Editing an antibody against a DUF6455 family protein

The surface this antibody covers is mostly helical, with an exposed N-terminal loop at one edge and greasy patches lying among charged side chains. It belongs to the target, a DUF6455 family protein from Paracoccaceae. Every structure and outcome here is a computed prediction, and none comes from an experiment.

Target sequence: MIGLTRLDRHATLVGRMAETTGIDMADALVTGRLSGPSLRGAVLRCCGCDKAEACQGWLDAQERGRQERQAGAAPATAPDYCRNRDLMARLRP

Starting antibody variable domains: VH: QVQLQHSGGGLEQPGGSLRISCAASGFLVILSPMSWVRQAPGKGLQWVSTINALGVGTHYADSVRGRFTVSRDTSKNMVYLQMNSLRVEDTALYYCVKHSEDGDFWGQGTLVTVSS VL: DIQMTQSPATLSVSPGETVTLSCRASQSVSSQVAWYRHKAGQAPMILVSGANSRASGAPARFSGSGYGTEFTLTITSLQSEDFAVYYCLQGENYPWTFGQGTKVEVK

In silico complex, binder last:
């Protein structure tokens, strides 16, 4: 990734974490289960995380495994170090 | 799968206006920095505009500043480029681009032609 | 503005050859360089980002190197789809700027 801010990087990590943990953020935003300020807060919490490399590695591994064997299986749970783990759990359907 | 679907291209006269659009699926546009890049006939690639995640910043090439506006519609998961005061030199194939940490994804482009 | 200058302008080579393309920045752009392959009639494809990181989905025959002002893209064992125009892009400073392109054509 070139030419992008720290906020940009962490916004993309929040989006990937939601997808990997089975969250439909688009639906959450439309139905009001997630507000714009709460989404911004999630990104800012992620910006404060010191585990970005571990998070990226974990997401990469989940995406590889998901393509292979997780069709129909329950979505992964966010790692314990993720500062948005409670948000992801709350937004699960 | 990430997909970017272009629409809104066409023919305009100099001084006219046109809005081109990029519909995204497989990711949220509000969480992704997005760019417009264009290629005029017989020319190379030219960066036009970038909108940062969460709308915290917009950036423009000098040749379009004040005339073009990049924006997004989160509910429709769309990115737009509003092009005003069009000039013949704005004639190009316009691509929307999704940026990510391990690469970019490009739409197939939409053609904008500005001629008398 | 940062000017990106690519060389050579055109390269005539045979399939299976190994080639090196160059990109020079008018001032330091650290590692904020990406490389693209652009085949006629298709959208550009990113090959390398961050100067030396092969992009997801890019073939293993592509590799990038450089820091500061001098950057290279190496393509080992050229394939038929590699006859195309290649661009470097800097994203260190706005406006982001592309090089003028290198056309790689069959000998």
């Amino acid at each position: 990734m070139i030419g992008l801010t720290r906020l940009d990087r962490h916004a993309t990590l929040v989006g990937r974490m939601a997808e990997t943990t089975g969250i439909d953020m688009a639906d959450a935003l439309v139905t009001g289960r997630l507000s714009g300020p709460s989404l911004r807060g999630a990104v800012l919490r992620c910006c404060g995380c010191d585990k970005a490399e571990a998070c990226q590695g974990w997401l990469d591994a989940q995406e590889r495994g998901r393509q292979e064997r997780q069709a129909g299986a329950a979505p992964a749970t966010a790692p314990d170090y993720c500062r948005n783990r409670d948000l992801m759990a709350r937004l699960r359907p | 799968q990430v997909q970017l679907q272009h629409s809104g291209g066409g023919l305009e006269q100099p001084g006219g206006s046109l809005r081109i659009s990029c519909a995204a699926s497989g990711f949220l546009v509000i969480l992704s920095p997005m760019s417009w890049v264009r290629q005029a006939p017989g020319k190379g690639l030219q960066w036009v505009s970038t909108i940062n995640a969460l709308g915290v910043g917009t950036h423009y090439a000098d040749s379009v500043r004040g005339r073009f506006t990049v924006s997004r519609d989160t509910s429709k998961n769309m990115v737009y480029l509003q092009m005003n005061s069009l000039r013949v030199e704005d004639t190009a194939l316009y691509y929307c681009v999704k940026h990510s940490e391990d690469g970019d994804f490009w739409g197939q482009g939409t053609l904008v032609t500005v001629s008398s | 503005d940062i000017q990106m200058t690519q060389s050579p302008a055109t390269l005539s080579v045979s399939p299976g050859e190994t080639v090196t393309l160059s990109c020079r920045a008018s001032q330091s752009v650290s590692s904020q360089v990406a490389w693209y392959r652009h085949k006629a009639g298709q959208a550009p494809m990113i090959l390398v980002s961050g100067a030396n990181s092969r992009a997801s989905g890019a073939p293993a025959r592509f590799s990038g190197s450089g820091y500061g002002t001098e950057f290279t893209l190496t393509i080992t064992s050229l394939q038929s789809e590699d006859f195309a125009v290649y661009y470097c892009l800097q994203g260190e400073n706005y406006p982001w700027t592309f090089g003028q392109g290198t056309k790689v054509e069959v000998k």

Numbering is sequential along each chain. Antibody residues are marked heavy or light, and each variant is compared with the parent sequence, the best design up to that point.

1. What does heavy Leu31→Phe do in CDR-H1? Result: It is predicted to diminish binding. Leucine rests against target Ala11 and Leu39, with a backbone hydrogen bond to Thr12. Phenylalanine keeps all this and also reaches Gly15 and Met25. The contacts leave the loss unexplained, though the rigid ring may fit less comfortably.

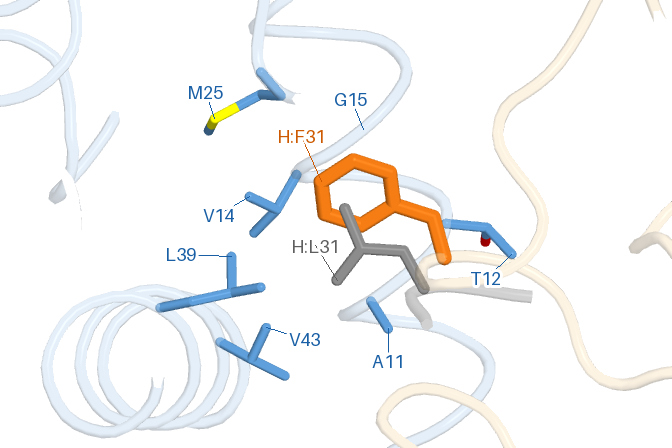
Heavy Leu31→Phe near target Ala11, Gly15, Met25 and Leu39, with the old side chain gray, the new orange and the target blue. In every panel, a dashed line is a polar contact in that particular model; some don't hold up in repeat predictions, and the text doesn't count them.

2. How do heavy Gly26→Leu, Leu31→Ile and Leu54→Met fare together? Result: The trio is predicted to diminish binding. Heavy position 26 stops grazing target Glu19, heavy Ile31 lacks the backbone bond to Thr12, and heavy Met54 in CDR-H2 keeps Leu7 and Arg40 but loses Val43. These losses may outweigh gains elsewhere, including a salt bridge from heavy Asp102 to target Arg16.

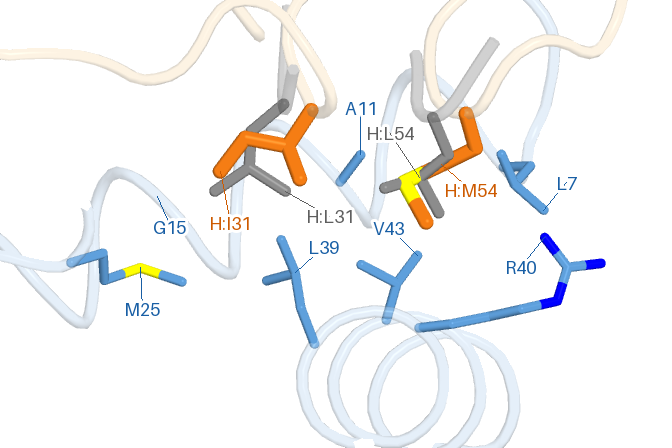
Heavy Leu31→Ile and Leu54→Met near target Leu7, Ala11, Leu39, Arg40 and Val43.

3. What about light Ala34→Met with Gln90→Trp, beside the target's N-terminus? Result: Predicted binding diminishes. Light Met34 adds target Met1 to its Ile2 contact, while light Trp90 loses a faint touch on Ile2. Hydrogen bonds from heavy Glu101 to target Met1 and light Gln32 to Gly3 vanish, and light Gln32 bonds to Met1 instead. The added bulk may displace the target's loop.

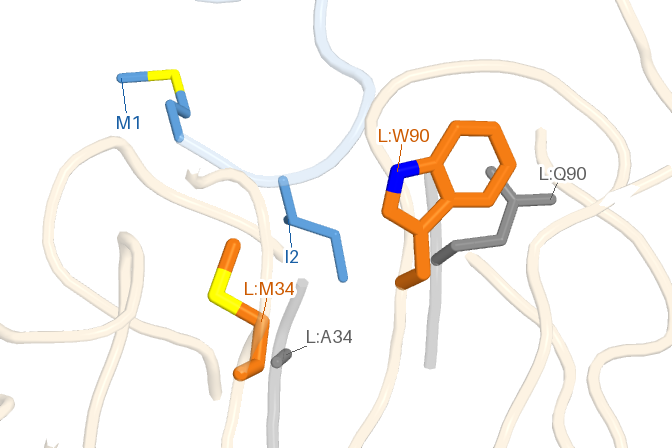
Light Ala34→Met and Gln90→Trp beside target Met1 and Ile2.

4. What follows from heavy Leu31→Trp with light Trp96→Tyr? Result: The pair is predicted to diminish binding sharply. No reliable complex emerges, so the new contacts are unknown. Tryptophan may crowd the site by target Ala11 and Leu39, or the smaller tyrosine may cover Gly3 and Leu4 less well.

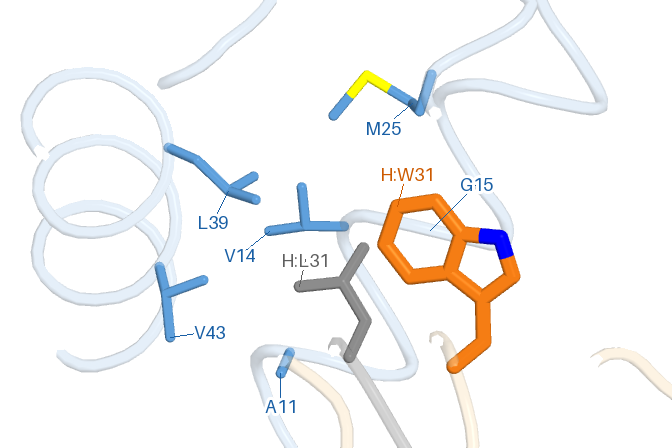
Heavy Leu31→Trp near target Ala11, Val14, Met25 and Leu39.

5. How does the target respond to heavy Ala53→Leu and light Ser31→Ile? Result: Predicted binding diminishes greatly. The binder cannot be placed with confidence. In the parent sequence, heavy Ala53 lies against target Asp8 and bonds to it through its backbone, while light Ser31 only grazes Ile2. Crowding at Asp8 is plausible but unproven.

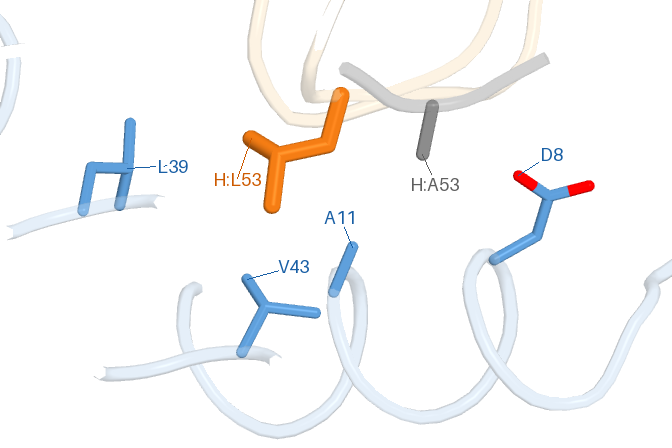
Heavy Ala53→Leu near target Asp8, Ala11 and Val43.

6. What does heavy Leu31→Asp do alone? Result: This edit is predicted to diminish binding severely. The model finds no trustworthy arrangement. Leucine's neighbours, target Ala11 and Leu39, are nonpolar, so a carboxylate would probably shed water without finding a compensating partner.

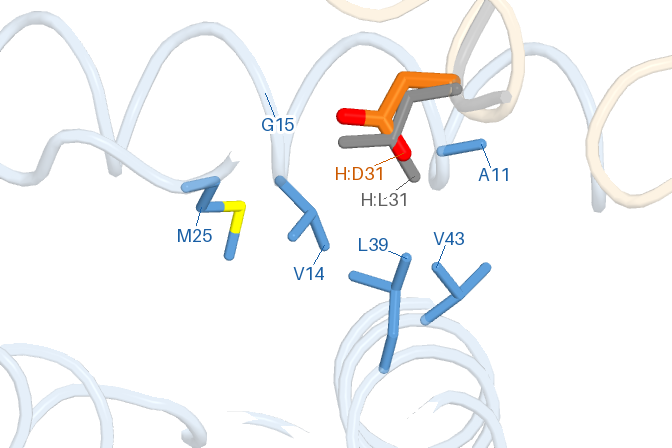
Heavy Leu31→Asp, laid onto the parent's pose, near target Ala11, Val14 and Leu39.

7. What happens with heavy Ile30→Thr and Asn52→Arg? Result: Together they are predicted to boost binding. Heavy position 30 skims target Leu39 either way. Heavy Asn52 hydrogen-bonds to target Asp8, whereas arginine forms a salt bridge there and also bonds to Thr5. That charge pairing is the likelier cause, though it is not isolated. Heavy Leu28 and Leu31 also gain target Leu29 and Val14, respectively. Both edits carry forward.

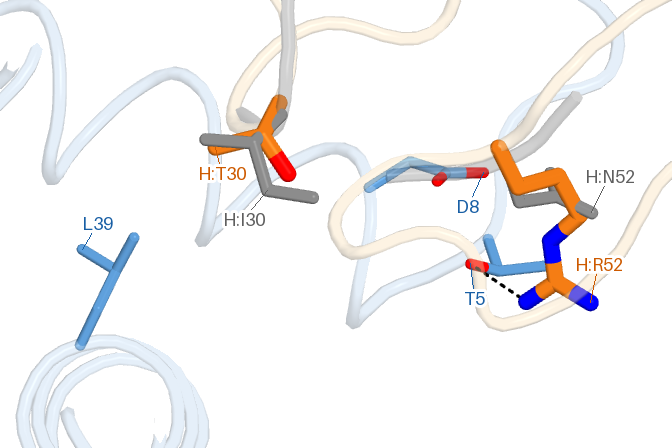
Heavy Asn52→Arg and Ile30→Thr with target Thr5, Asp8 and Leu39.

8. Where do heavy Leu28→Gly, heavy Arg52→Ile and light Leu89→Arg lead? Result: They are predicted to diminish binding steeply. No dependable structure results. Each could hurt: glycine removes the side chain covering target Met25, Ala26 and Leu29, isoleucine cannot pair with Asp8's charge, and arginine brings charge to greasy Ile2.

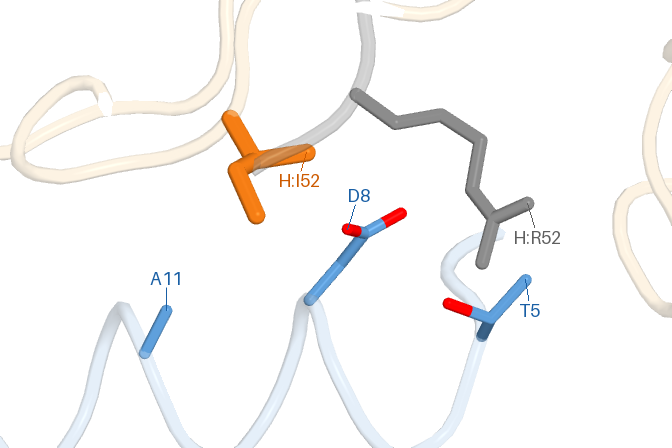
Heavy Arg52→Ile near target Thr5, Asp8 and Ala11.

9. What comes of heavy Ser100→Asn, Asp102→Asn and Gly103→Ser in CDR-H3? Result: This variant is predicted to boost binding. Heavy position 100 trades a glancing contact with target Met1 for others with Leu4, Thr12 and Arg16, while heavy positions 102 and 103 make no lasting contact before or after. Heavy Leu28 gains target Leu39, and heavy Arg52 nestles against Asp8. The effect may be indirect, through loop shape. All three edits join the parent sequence.

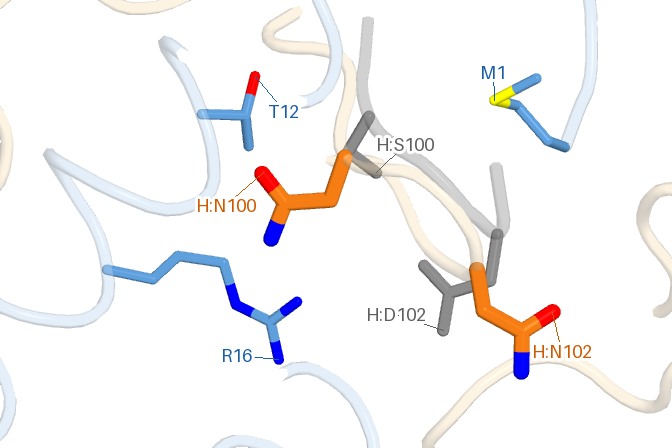
Heavy Ser100→Asn and Asp102→Asn near target Met1, Thr12 and Arg16.

10. What if heavy Arg52→Asn accompanies heavy His99→Ser? Result: Binding is predicted to diminish. Asparagine hydrogen-bonds to target Asp8 but gives up the salt bridge and Thr5. Heavy position 99, already marginal, keeps only a touch on target Leu4, and heavy Leu28 leaves Leu39. This supports a role for arginine without isolating it.

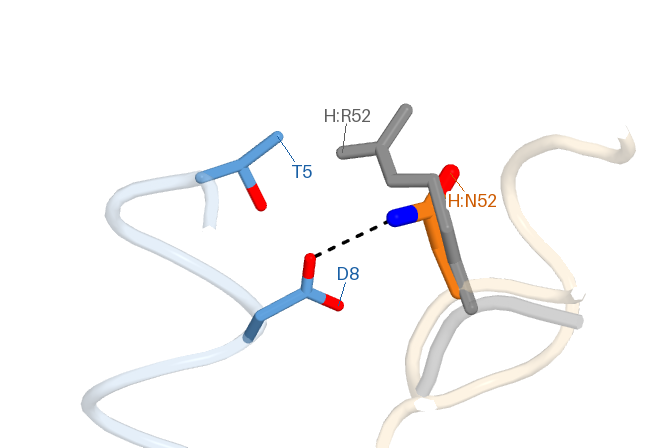
Heavy Arg52→Asn beside target Thr5 and Asp8.

11. How do heavy Leu31→Phe and Arg52→Ile combine? Result: Predicted binding diminishes drastically. The complex is too uncertain to read. Phenylalanine alone gave a milder setback in an earlier parent, so losing arginine's bonds to target Thr5 and Asp8 probably adds to the cost.

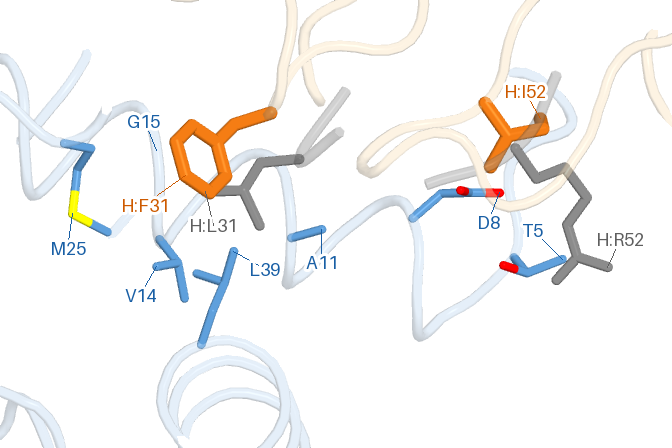
Heavy Leu31→Phe and Arg52→Ile near target Thr5, Asp8, Ala11 and Leu39.

12. What does heavy Val56→Tyr change in CDR-H2? Result: Predicted binding stays about level. Both side chains lean on target Leu7, and the ring finds no new partner, suggesting spare room with little to gain. The parent sequence keeps valine.

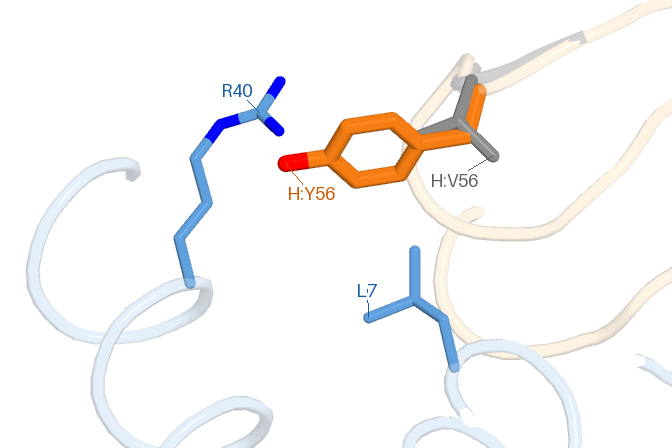
Heavy Val56→Tyr near target Leu7 and Arg40.

13. And heavy Ser32→Tyr in CDR-H1? Result: The edit is predicted to boost binding. Serine scarcely reaches target Thr12. Tyrosine lies along Thr12, Gly15 and Arg16, hydrogen-bonding to Glu19 and the Arg16 backbone. Glycine's lack of a side chain likely leaves room for the ring. Nearby, heavy Glu101 loses a salt bridge to target Arg9 and gains a hydrogen bond to Thr12. Tyrosine carries forward.

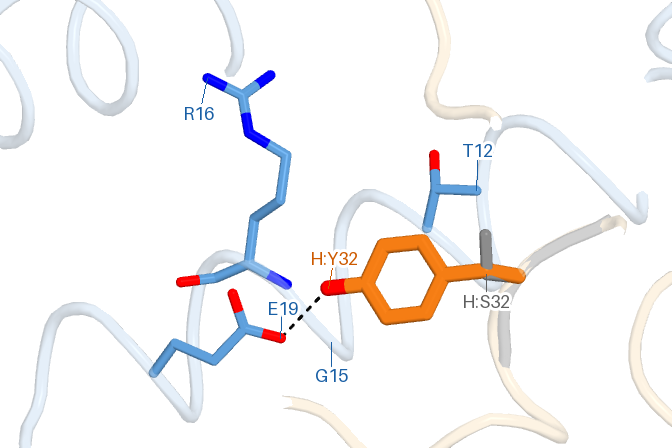
Heavy Ser32→Tyr with target Thr12, Gly15, Arg16 and Glu19.

14. What is the effect of heavy Phe27→Leu, Pro33→Tyr and Glu101→Thr? Result: The set is predicted to diminish binding greatly. Heavy position 27 stays peripheral. Heavy Tyr33 bonds to target Asp8 but loses proline's Leu4 contact, and heavy Ala53 loses its Asp8 bond. Short, neutral heavy Thr101 forfeits glutamate's salt bridge to target Arg16, bond to Thr12 and contacts with Leu13 and Gln56, plausibly a major cost.

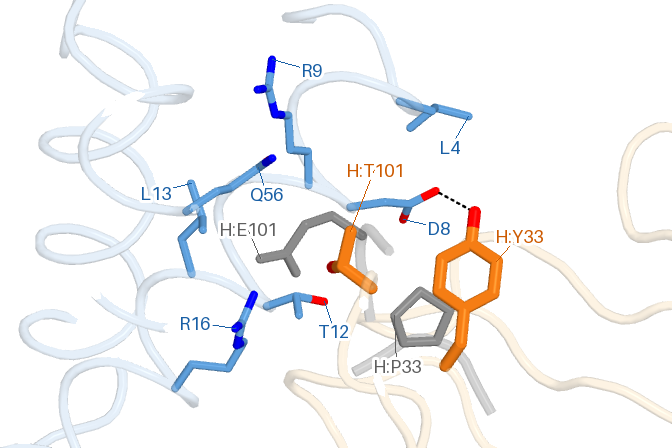
Heavy Glu101→Thr and Pro33→Tyr near target Leu4, Asp8, Thr12 and Arg16.

15. How do heavy Leu31→Thr, Tyr32→His and Asn100→Asp perform? Result: Predicted binding diminishes substantially. Heavy Thr31 keeps target Leu39 and the Thr12 backbone bond but loses Ala11, Val14 and Gly15. Heavy His32 holds Thr12 and Glu19 but misses Gly15 and Arg16, and heavy Asp100 retains Arg16 without Thr12. Thinner coverage of the helix probably explains the drop.

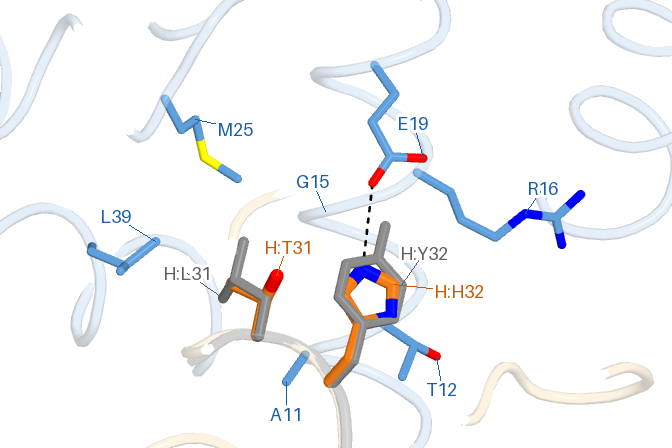
Heavy Leu31→Thr and Tyr32→His near target Ala11, Thr12, Gly15, Arg16 and Glu19.

16. What do heavy Tyr32→Leu and Ser103→Thr bring? Result: They are predicted to diminish binding strongly. Lacking tyrosine's reach and hydroxyl, heavy Leu32 touches only target Thr12, and neighbouring heavy Leu31 loses Gly15 and its Thr12 backbone bond. Heavy position 103 loses just a faint touch on target Met1, making tyrosine's removal the likelier cause.

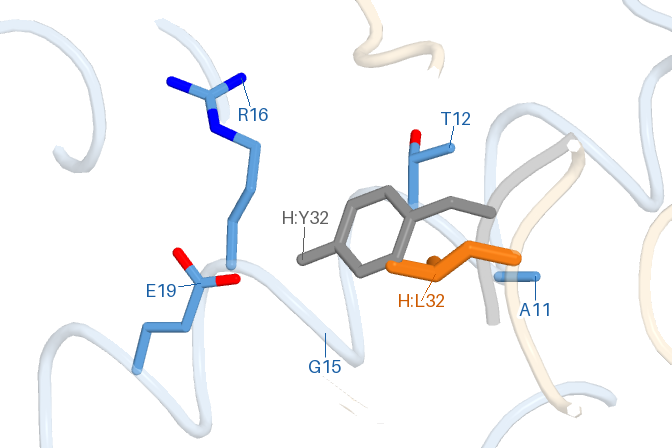
Heavy Tyr32→Leu near target Thr12, Gly15, Arg16 and Glu19.

17. What does heavy Ala53→Asn do? Result: It is predicted to diminish binding. Where alanine bonds to target Asp8 through its own backbone, asparagine bonds to Asp8's backbone and to Thr12. However, heavy Pro33 loses target Leu4 and Asp8, and heavy Leu31 loses Val14. As with leucine here, a larger side chain may unsettle a close fit.

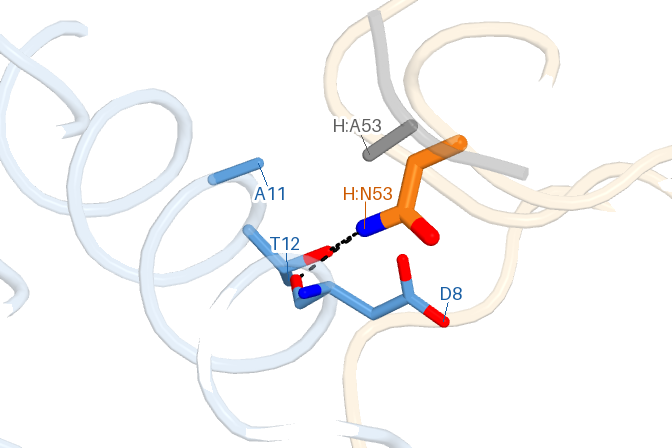
Heavy Ala53→Asn near target Asp8, Ala11 and Thr12.

The best design is variant 13, carrying heavy Ile30→Thr, Ser32→Tyr, Asn52→Arg, Ser100→Asn, Asp102→Asn and Gly103→Ser. It is predicted to bind far better than the starting antibody, with a confidently modelled interface.

Final sequences: VH: QVQLQHSGGGLEQPGGSLRISCAASGFLVTLYPMSWVRQAPGKGLQWVSTIRALGVGTHYADSVRGRFTVSRDTSKNMVYLQMNSLRVEDTALYYCVKHNENSDFWGQGTLVTVSS VL: DIQMTQSPATLSVSPGETVTLSCRASQSVSSQVAWYRHKAGQAPMILVSGANSRASGAPARFSGSGYGTEFTLTITSLQSEDFAVYYCLQGENYPWTFGQGTKVEVK

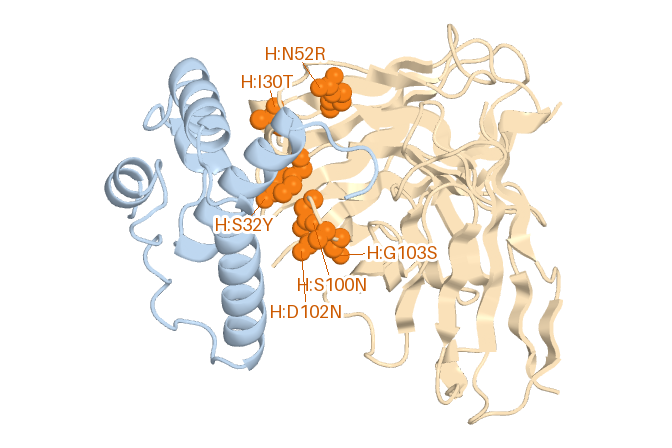
The whole final complex, target pale blue and binder pale orange, with side chains that differ from the start as orange spheres.

The predictions favor a binder that follows the target helix from Asp8 to Glu19. They favor arginine at heavy 52 for target Thr5 and Asp8, tyrosine at heavy 32 across Gly15 to Glu19, and glutamate at heavy 101 for Arg16, although only tyrosine's benefit is shown by a single edit. Leucines at heavy 28 and 31 cover the greasy patch around target Leu39, while light Gln32, Ala34, Leu89 and Trp96 hold Ile2 and Gly3. Heavy 56 accepts valine or tyrosine.

The predictions also favor keeping heavy Ala53 small and avoiding aromatic or acidic side chains at heavy 31. Combined edits further caution against shortening heavy Tyr32, neutralizing heavy Arg52 or Glu101, and adding bulk or charge beside target Ile2. Extra contacts alone do not ensure better predicted binding.